# Shaping a nanobody against a helix-turn-helix regulator

Our starting design is a 120-residue nanobody with no reliably predicted position on its target, a helix-turn-helix transcriptional regulator from Polaribacter (possibly a single domain of it). Every structure and outcome here comes from calculation, and none from measurement.

Target sequence: MLLEEKAEKVRKRIRSTRLEKEFTQDYVGQKLGVSQKTYHRLENGKSQLKVEILFRLAIVLEVNASYFLEI

Starting nanobody: EVQLVESGGGLVQPGGSLRLSCTTSTSLANFFSVGWYRQAPGKQRELVASIFRNGKIRYADSMKGRFTISRDNARNTVFLEMNNLTTEDTAVYYCNALVVNEDGDVTRYWGQGTQVTVSS

Here is the predicted structure of the unmutated complex.
Amino acid sequence: MLLEEKAEKVRKRIRSTRLEKEFTQDYVGQKLGVSQKTYHRLENGKSQLKVEILFRLAIVLEVNASYFLEI
Amino acid sequence: EVQLVESGGGLVQPGGSLRLSCTTSTSLANFFSVGWYRQAPGKQRELVASIFRNGKIRYADSMKGRFTISRDNARNTVFLEMNNLTTEDTAVYYCNALVVNEDGDVTRYWGQGTQVTVSS
């Protein structure tokens, strides 16, 4: 599996987790200290998904960060 | 346009039960989820329960075991059965439906609300 394909699967898991919490992109962005547009770019592969962001997302979405990597 | 109509609210004594209904103007299959939120006077609107298109159910932790969410797809209706009610359950209960857009975000639709009052 190509690295880009793995990253896309991680992003899809982030999105599904957010949706199961019924959170908007704006709400998650607010919790991360970024705009909705900035969060949209992260979730949709338009900007890099840095490790620090994964840990912060884990806190916001109330999961262990390892959950996002269980693709 | 999506419309949500709640019914079944009213006055009930502590320990009593109520069943709320939410009828949607389109098929339940069109929504990612349909569920219930509530807002007590002076408080923020909070999740009560949601049922997802795939049948998965989510309850707020404080409602586990007392409330049951269910649906009737043929009648485009979602139900909230509330048991062992206390005065802390007094609130306006809102039906909420989510549609997921192409950007992966959600559009929320709200009903006008139905009052539930738990009082002796």

Residues are numbered sequentially along each chain, without an antibody numbering scheme. Each mutant is made from, and compared with, the best design so far, which we call the template.

## The CDR1 and CDR3 loops

What does S33T do in CDR1, where the serine has no assignable partner? It is predicted to weaken binding, so we keep the serine. Threonine adds a methyl group beside the hydroxyl, but the nanobody's position remains uncertain, and no contacts explain the result.

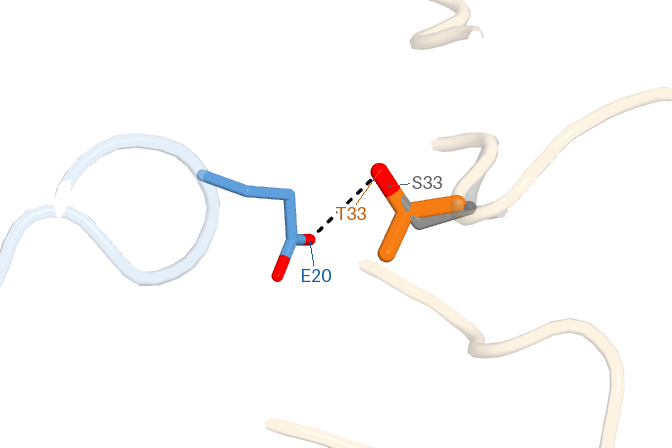
S33T near target E20, with the old side chain in gray, the new one in orange and target residues in blue. These views use one predicted model apiece and draw its polar contacts as dashes; the discussion ignores those that don't recur across predictions.

How about F31I, which trades an aromatic ring, also without defined contacts, for a branched aliphatic side chain? Predicted affinity falls, and F31 stays. With neither design settled on the target, we cannot say why.

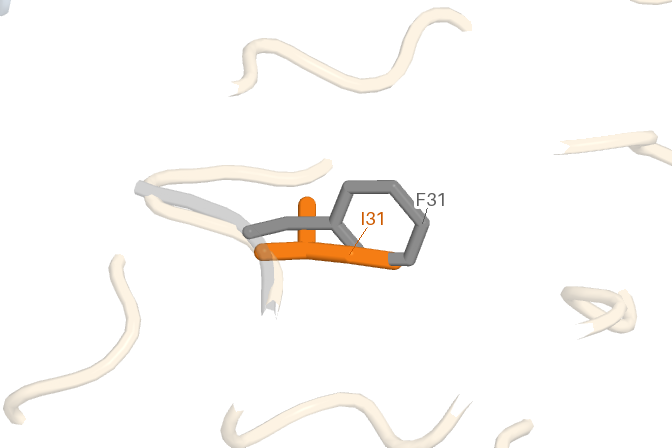
F31I, with no target residue near enough to draw.

In CDR3, D105 likewise has no established partner. What happens with D105Y? The calculation disfavors it, and the template is unchanged. A small acid becomes a large neutral ring, but without a dependable complex we cannot separate charge from size.

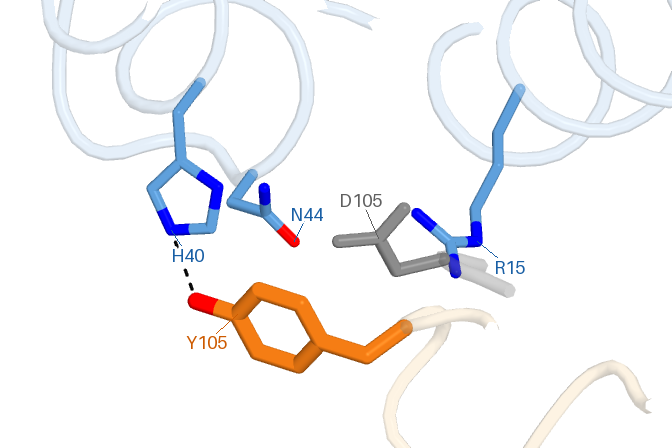
D105Y with target R15, H40 and N44.

Next door, what if V106L lengthens a valine whose contacts are equally undefined? Predicted affinity rises, and this mutant becomes the template. The nanobody now takes a definite position, with L106 resting against target L19 and E22. Leucine's extra reach probably lets it meet L19 and the hydrocarbon portion of the glutamate.

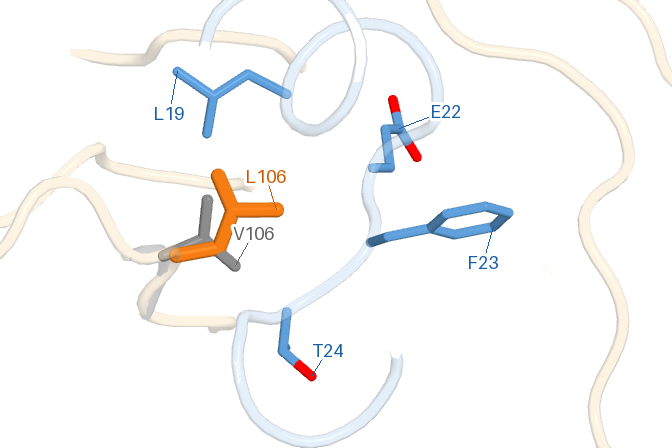
V106L beside target L19, E22, F23 and T24.

## CDR2 and target residues 20 to 22

Binder R58 hydrogen-bonds to the backbone of target E20 and K21, and lies against K21 despite their shared positive charge. What comes of reversing its charge with R58E? The mutant is expected to be a much weaker binder, so R58 stays. The complex loses its definition, plausibly because glutamate cannot donate those hydrogen bonds and brings negative charge toward target E20 and E22.

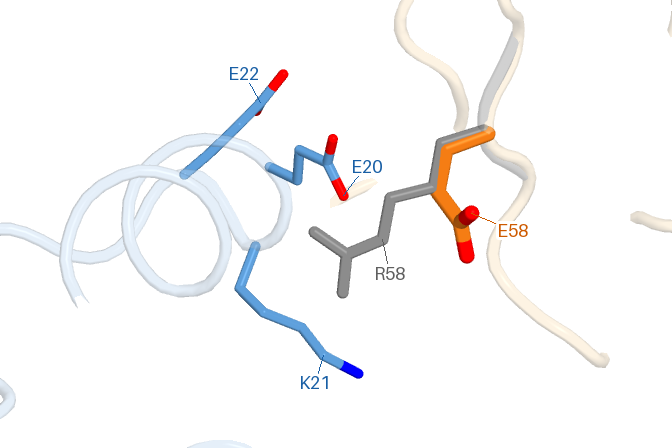
R58E with target E20, K21 and E22.

Binder S50 hydrogen-bonds to target E22. How does S50K fare, placing a positive charge there? Predicted affinity decreases, and we retain serine. The mutant has no reliable placement. Although the charges are complementary, lysine may be too long for a site that a short hydroxyl already reaches.

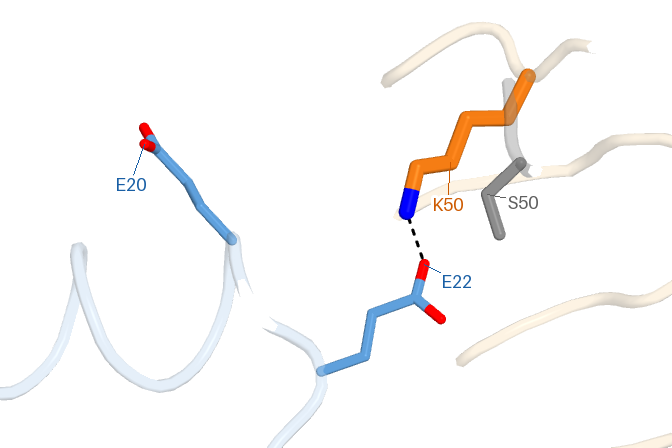
S50K near target E20 and E22.

## The middle of CDR3

Binder D103 touches target H40, and its backbone hydrogen-bonds to target Q25. What follows from D103N, which keeps the shape and removes the charge? It is predicted to weaken binding and is set aside. The arrangement becomes uncertain. Asparagine could make the same contacts, so they do not explain the loss, though longer-range attraction to the target's basic residues may matter.

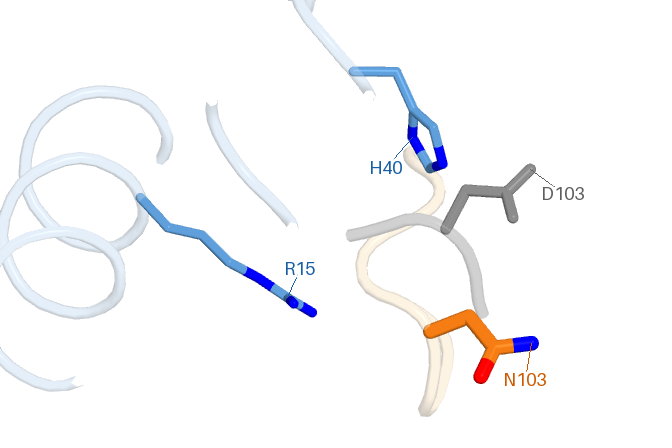
D103N alongside target R15 and H40.

Binder G104 hydrogen-bonds through its backbone to target R18. What if G104L gives it a side chain? Predicted affinity falls sharply, and the template keeps glycine. No dependable complex emerges. A bulky nonpolar group may be a poor match for polar surroundings that include target R15, R18 and N44.

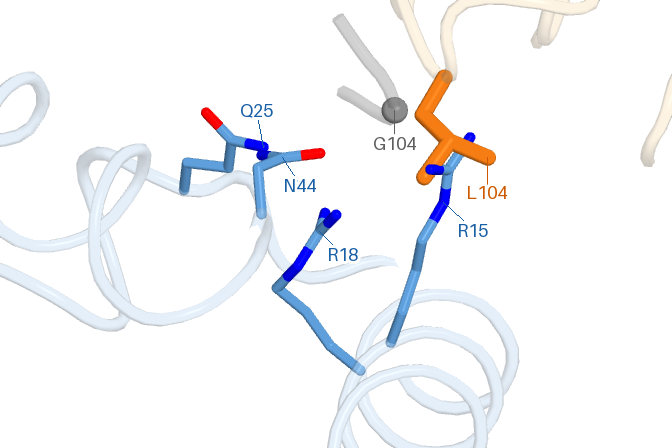
G104L among target R15, R18, Q25 and N44.

Binder L106 rests against both a hydrophobic and an acidic target residue, L19 and E22. What would you expect from L106R? The calculation strongly disfavors it, so leucine remains. The nanobody no longer settles into place, suggesting that nonpolar packing here is worth more than a possible charge pair.

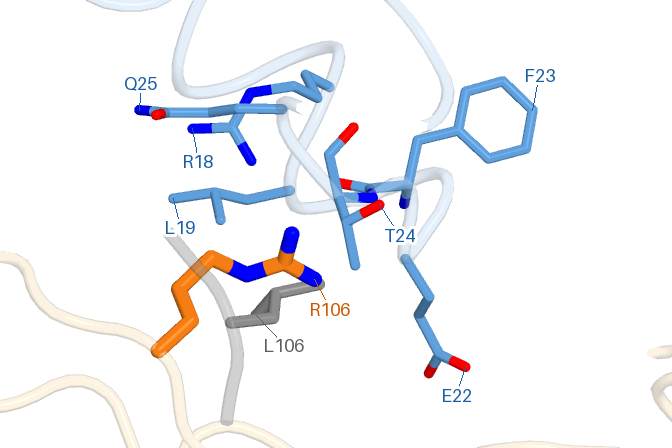
L106R with target R18, L19, E22 and their neighbors.

## CDR2 and CDR1 around target E20 and E22

The ring of binder F52 lies against target E20. How does the polar substitution F52Q compare? It is predicted to strengthen binding, and it joins V106L in the template. Q52 hydrogen-bonds to the backbone of E20 and to target E22, so an amide seems to suit this acidic patch better than a ring.

The neighbors adjust too. Binder R58 gives up its hydrogen bonds to the backbone of target E20 and K21, and now lies against E22 in a salt bridge, while binder Y37 loses its hydrogen bond to E22. The gain may reflect this whole rearrangement.

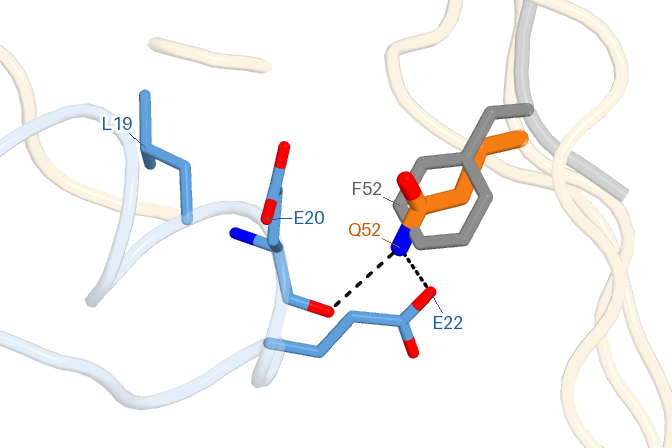
F52Q beside target L19, E20 and E22.

In this template, S50 still hydrogen-bonds to target E22. What does S50H do? Predicted affinity drops steeply, and serine stays. Histidine can donate a hydrogen bond, yet the complex becomes ill-defined. Together with the lysine result, this suggests that there is little room at position 50.

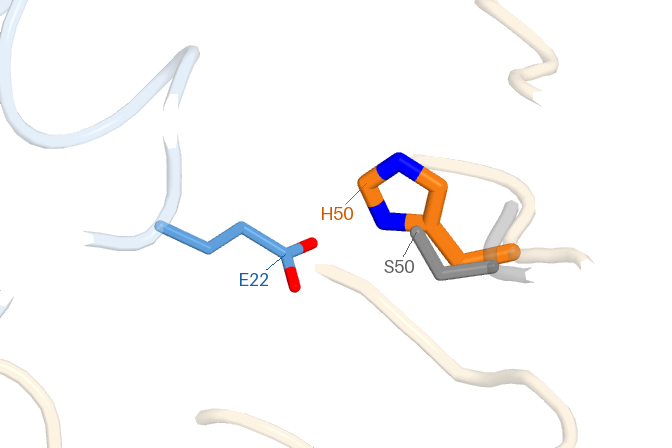
S50H next to target E22.

With binder R58 now salt-bridged to target E22, what is the effect of R58D? This mutant is expected to be a far weaker binder and is not kept. D58 makes no lasting contact with the target, although binder F32 gains one with target E20. Both acids tried at position 58 fare badly, probably because each removes a positive hydrogen-bond donor beside the target's glutamates.

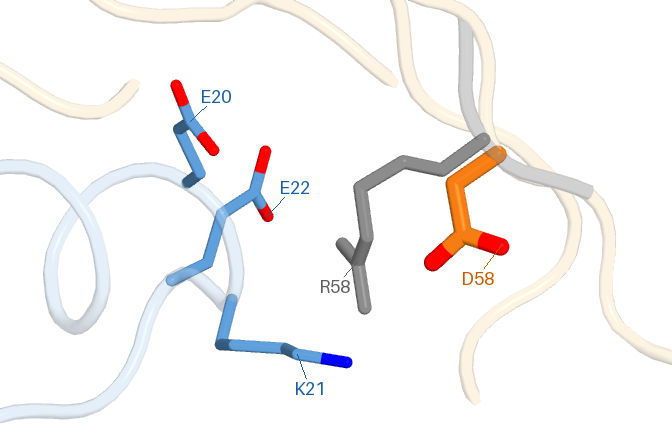
R58D with target E20, K21 and E22.

Back in CDR1, S33 now hydrogen-bonds to target E22. How does S33D turn out? It is heavily disfavored by the calculation, leaving the template as it is. The nanobody's position becomes unreliable, most likely because a hydroxyl donor gives way to a carboxylate that repels E22.

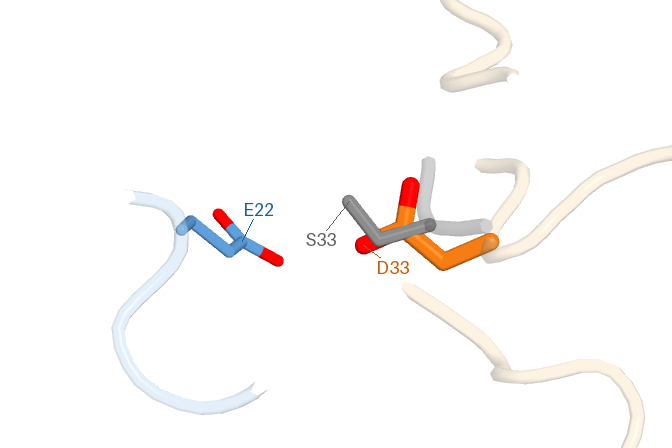
S33D next to target E22.

And S33E, which replaces that same partner of E22 with a longer, more flexible acid? Predicted affinity again decreases greatly, and S33 remains. There is no well-defined complex here either, so extra length apparently offers no escape from the like charge.

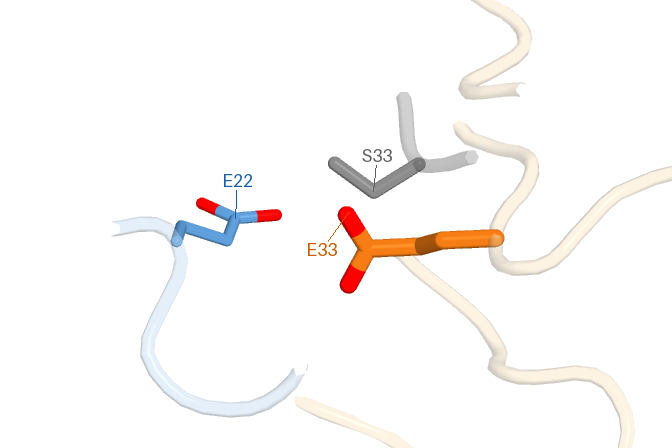
S33E beside target E22.

## Along CDR3 and CDR1

Binder T107 has no persistent contact with the target. What happens with T107D? Predicted affinity increases, and the substitution enters the template. D107 has no persistent contact either, so direct interactions do not explain the gain. An effect on loop shape or overall electrostatics is possible.

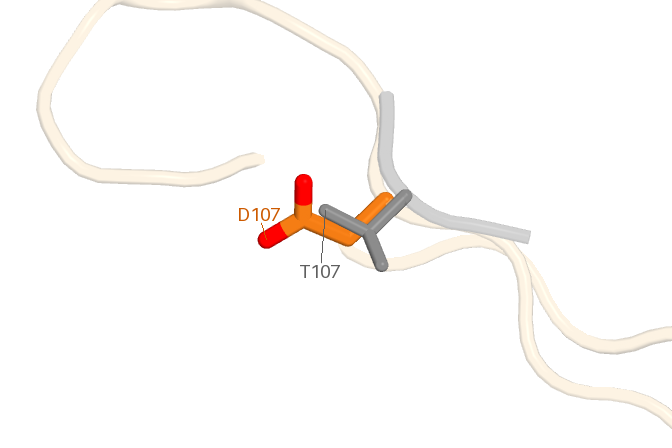
T107D, with no target residue close enough to show.

Return to G104, whose backbone bonds to target R18. What do you predict for G104N? The calculation favors it, and we carry it forward. N104 keeps the backbone bond, lies against target R15 and hydrogen-bonds to target N44. Leucine is of broadly similar size, so the contrast suggests that this site accepts a side chain able to engage its polar neighbors.

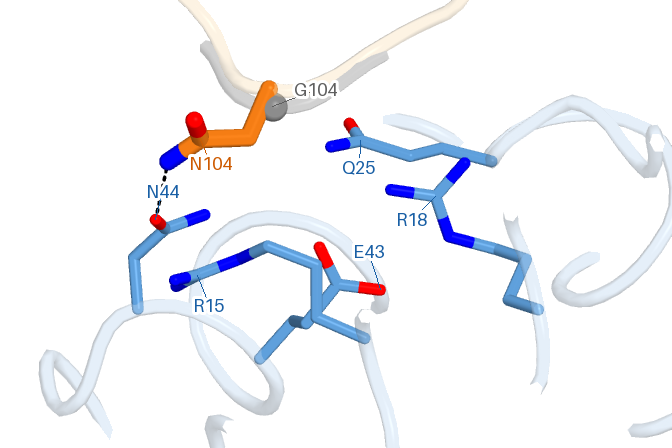
G104N among target R15, R18, Q25, E43 and N44.

In CDR1, A29 makes no sustained contact with the target. What does adding a hydroxyl through A29S do? Predicted affinity is essentially unchanged, and the template keeps alanine. S29 also finds no regular partner, as we might expect outside the interface.

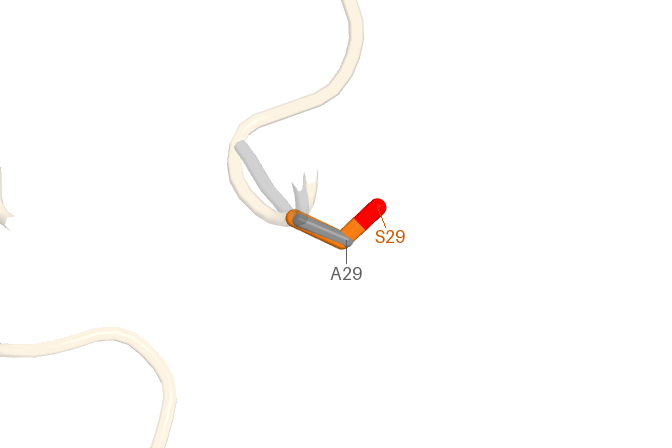
A29S, with no target residue within drawing distance.

## The whole interface

The best design is V106L+F52Q+T107D+G104N. It is expected to be a much stronger binder than the starting nanobody, and its interface is modelled with confidence.

Final sequence: EVQLVESGGGLVQPGGSLRLSCTTSTSLANFFSVGWYRQAPGKQRELVASIQRNGKIRYADSMKGRFTISRDNARNTVFLEMNNLTTEDTAVYYCNALVVNEDNDLDRYWGQGTQVTVSS

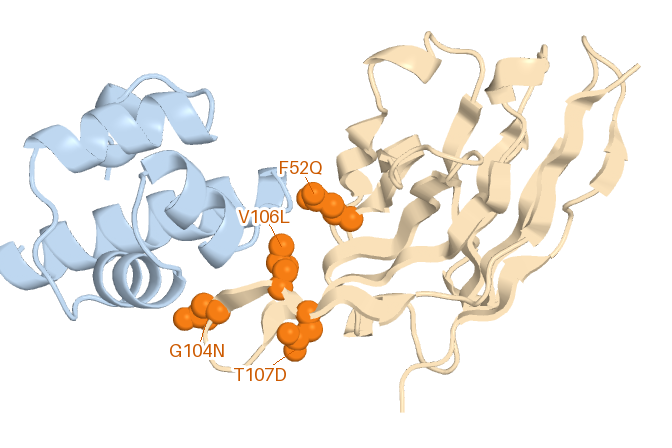
The final complex, with the target in pale blue, the binder in pale orange and the side chains of V106L+F52Q+T107D+G104N as orange spheres.

So what does this target want? Around target E22, the predictions favor hydrogen-bond donors that fit the space: small hydroxyls at binder S33 and S50, an amide at Q52, and a salt-bridging arginine at R58, which in the final model also bonds to the backbone of target K21 again. Binder L98 lies against E22, and K56 pairs with target E20.

At target L19, they favor nonpolar side chains, supplied by binder F32, V100 and L106. Leucine is preferred to both valine and arginine at position 106.

For the middle of CDR3, they favor polar residues. Binder D103 meets target Q25 and H40, N104 reaches target R15, R18 and N44, and D105 forms a salt bridge with target R18 while contacting T24 and Q25. Aspartate is also favored at binder position 107, for reasons the contacts leave open.

The predictions argue against acids at binder positions 33 and 58, large side chains at 50, a bulky hydrophobic group at 104, a positive charge at 106, and giving up the aspartates at 103 and 105.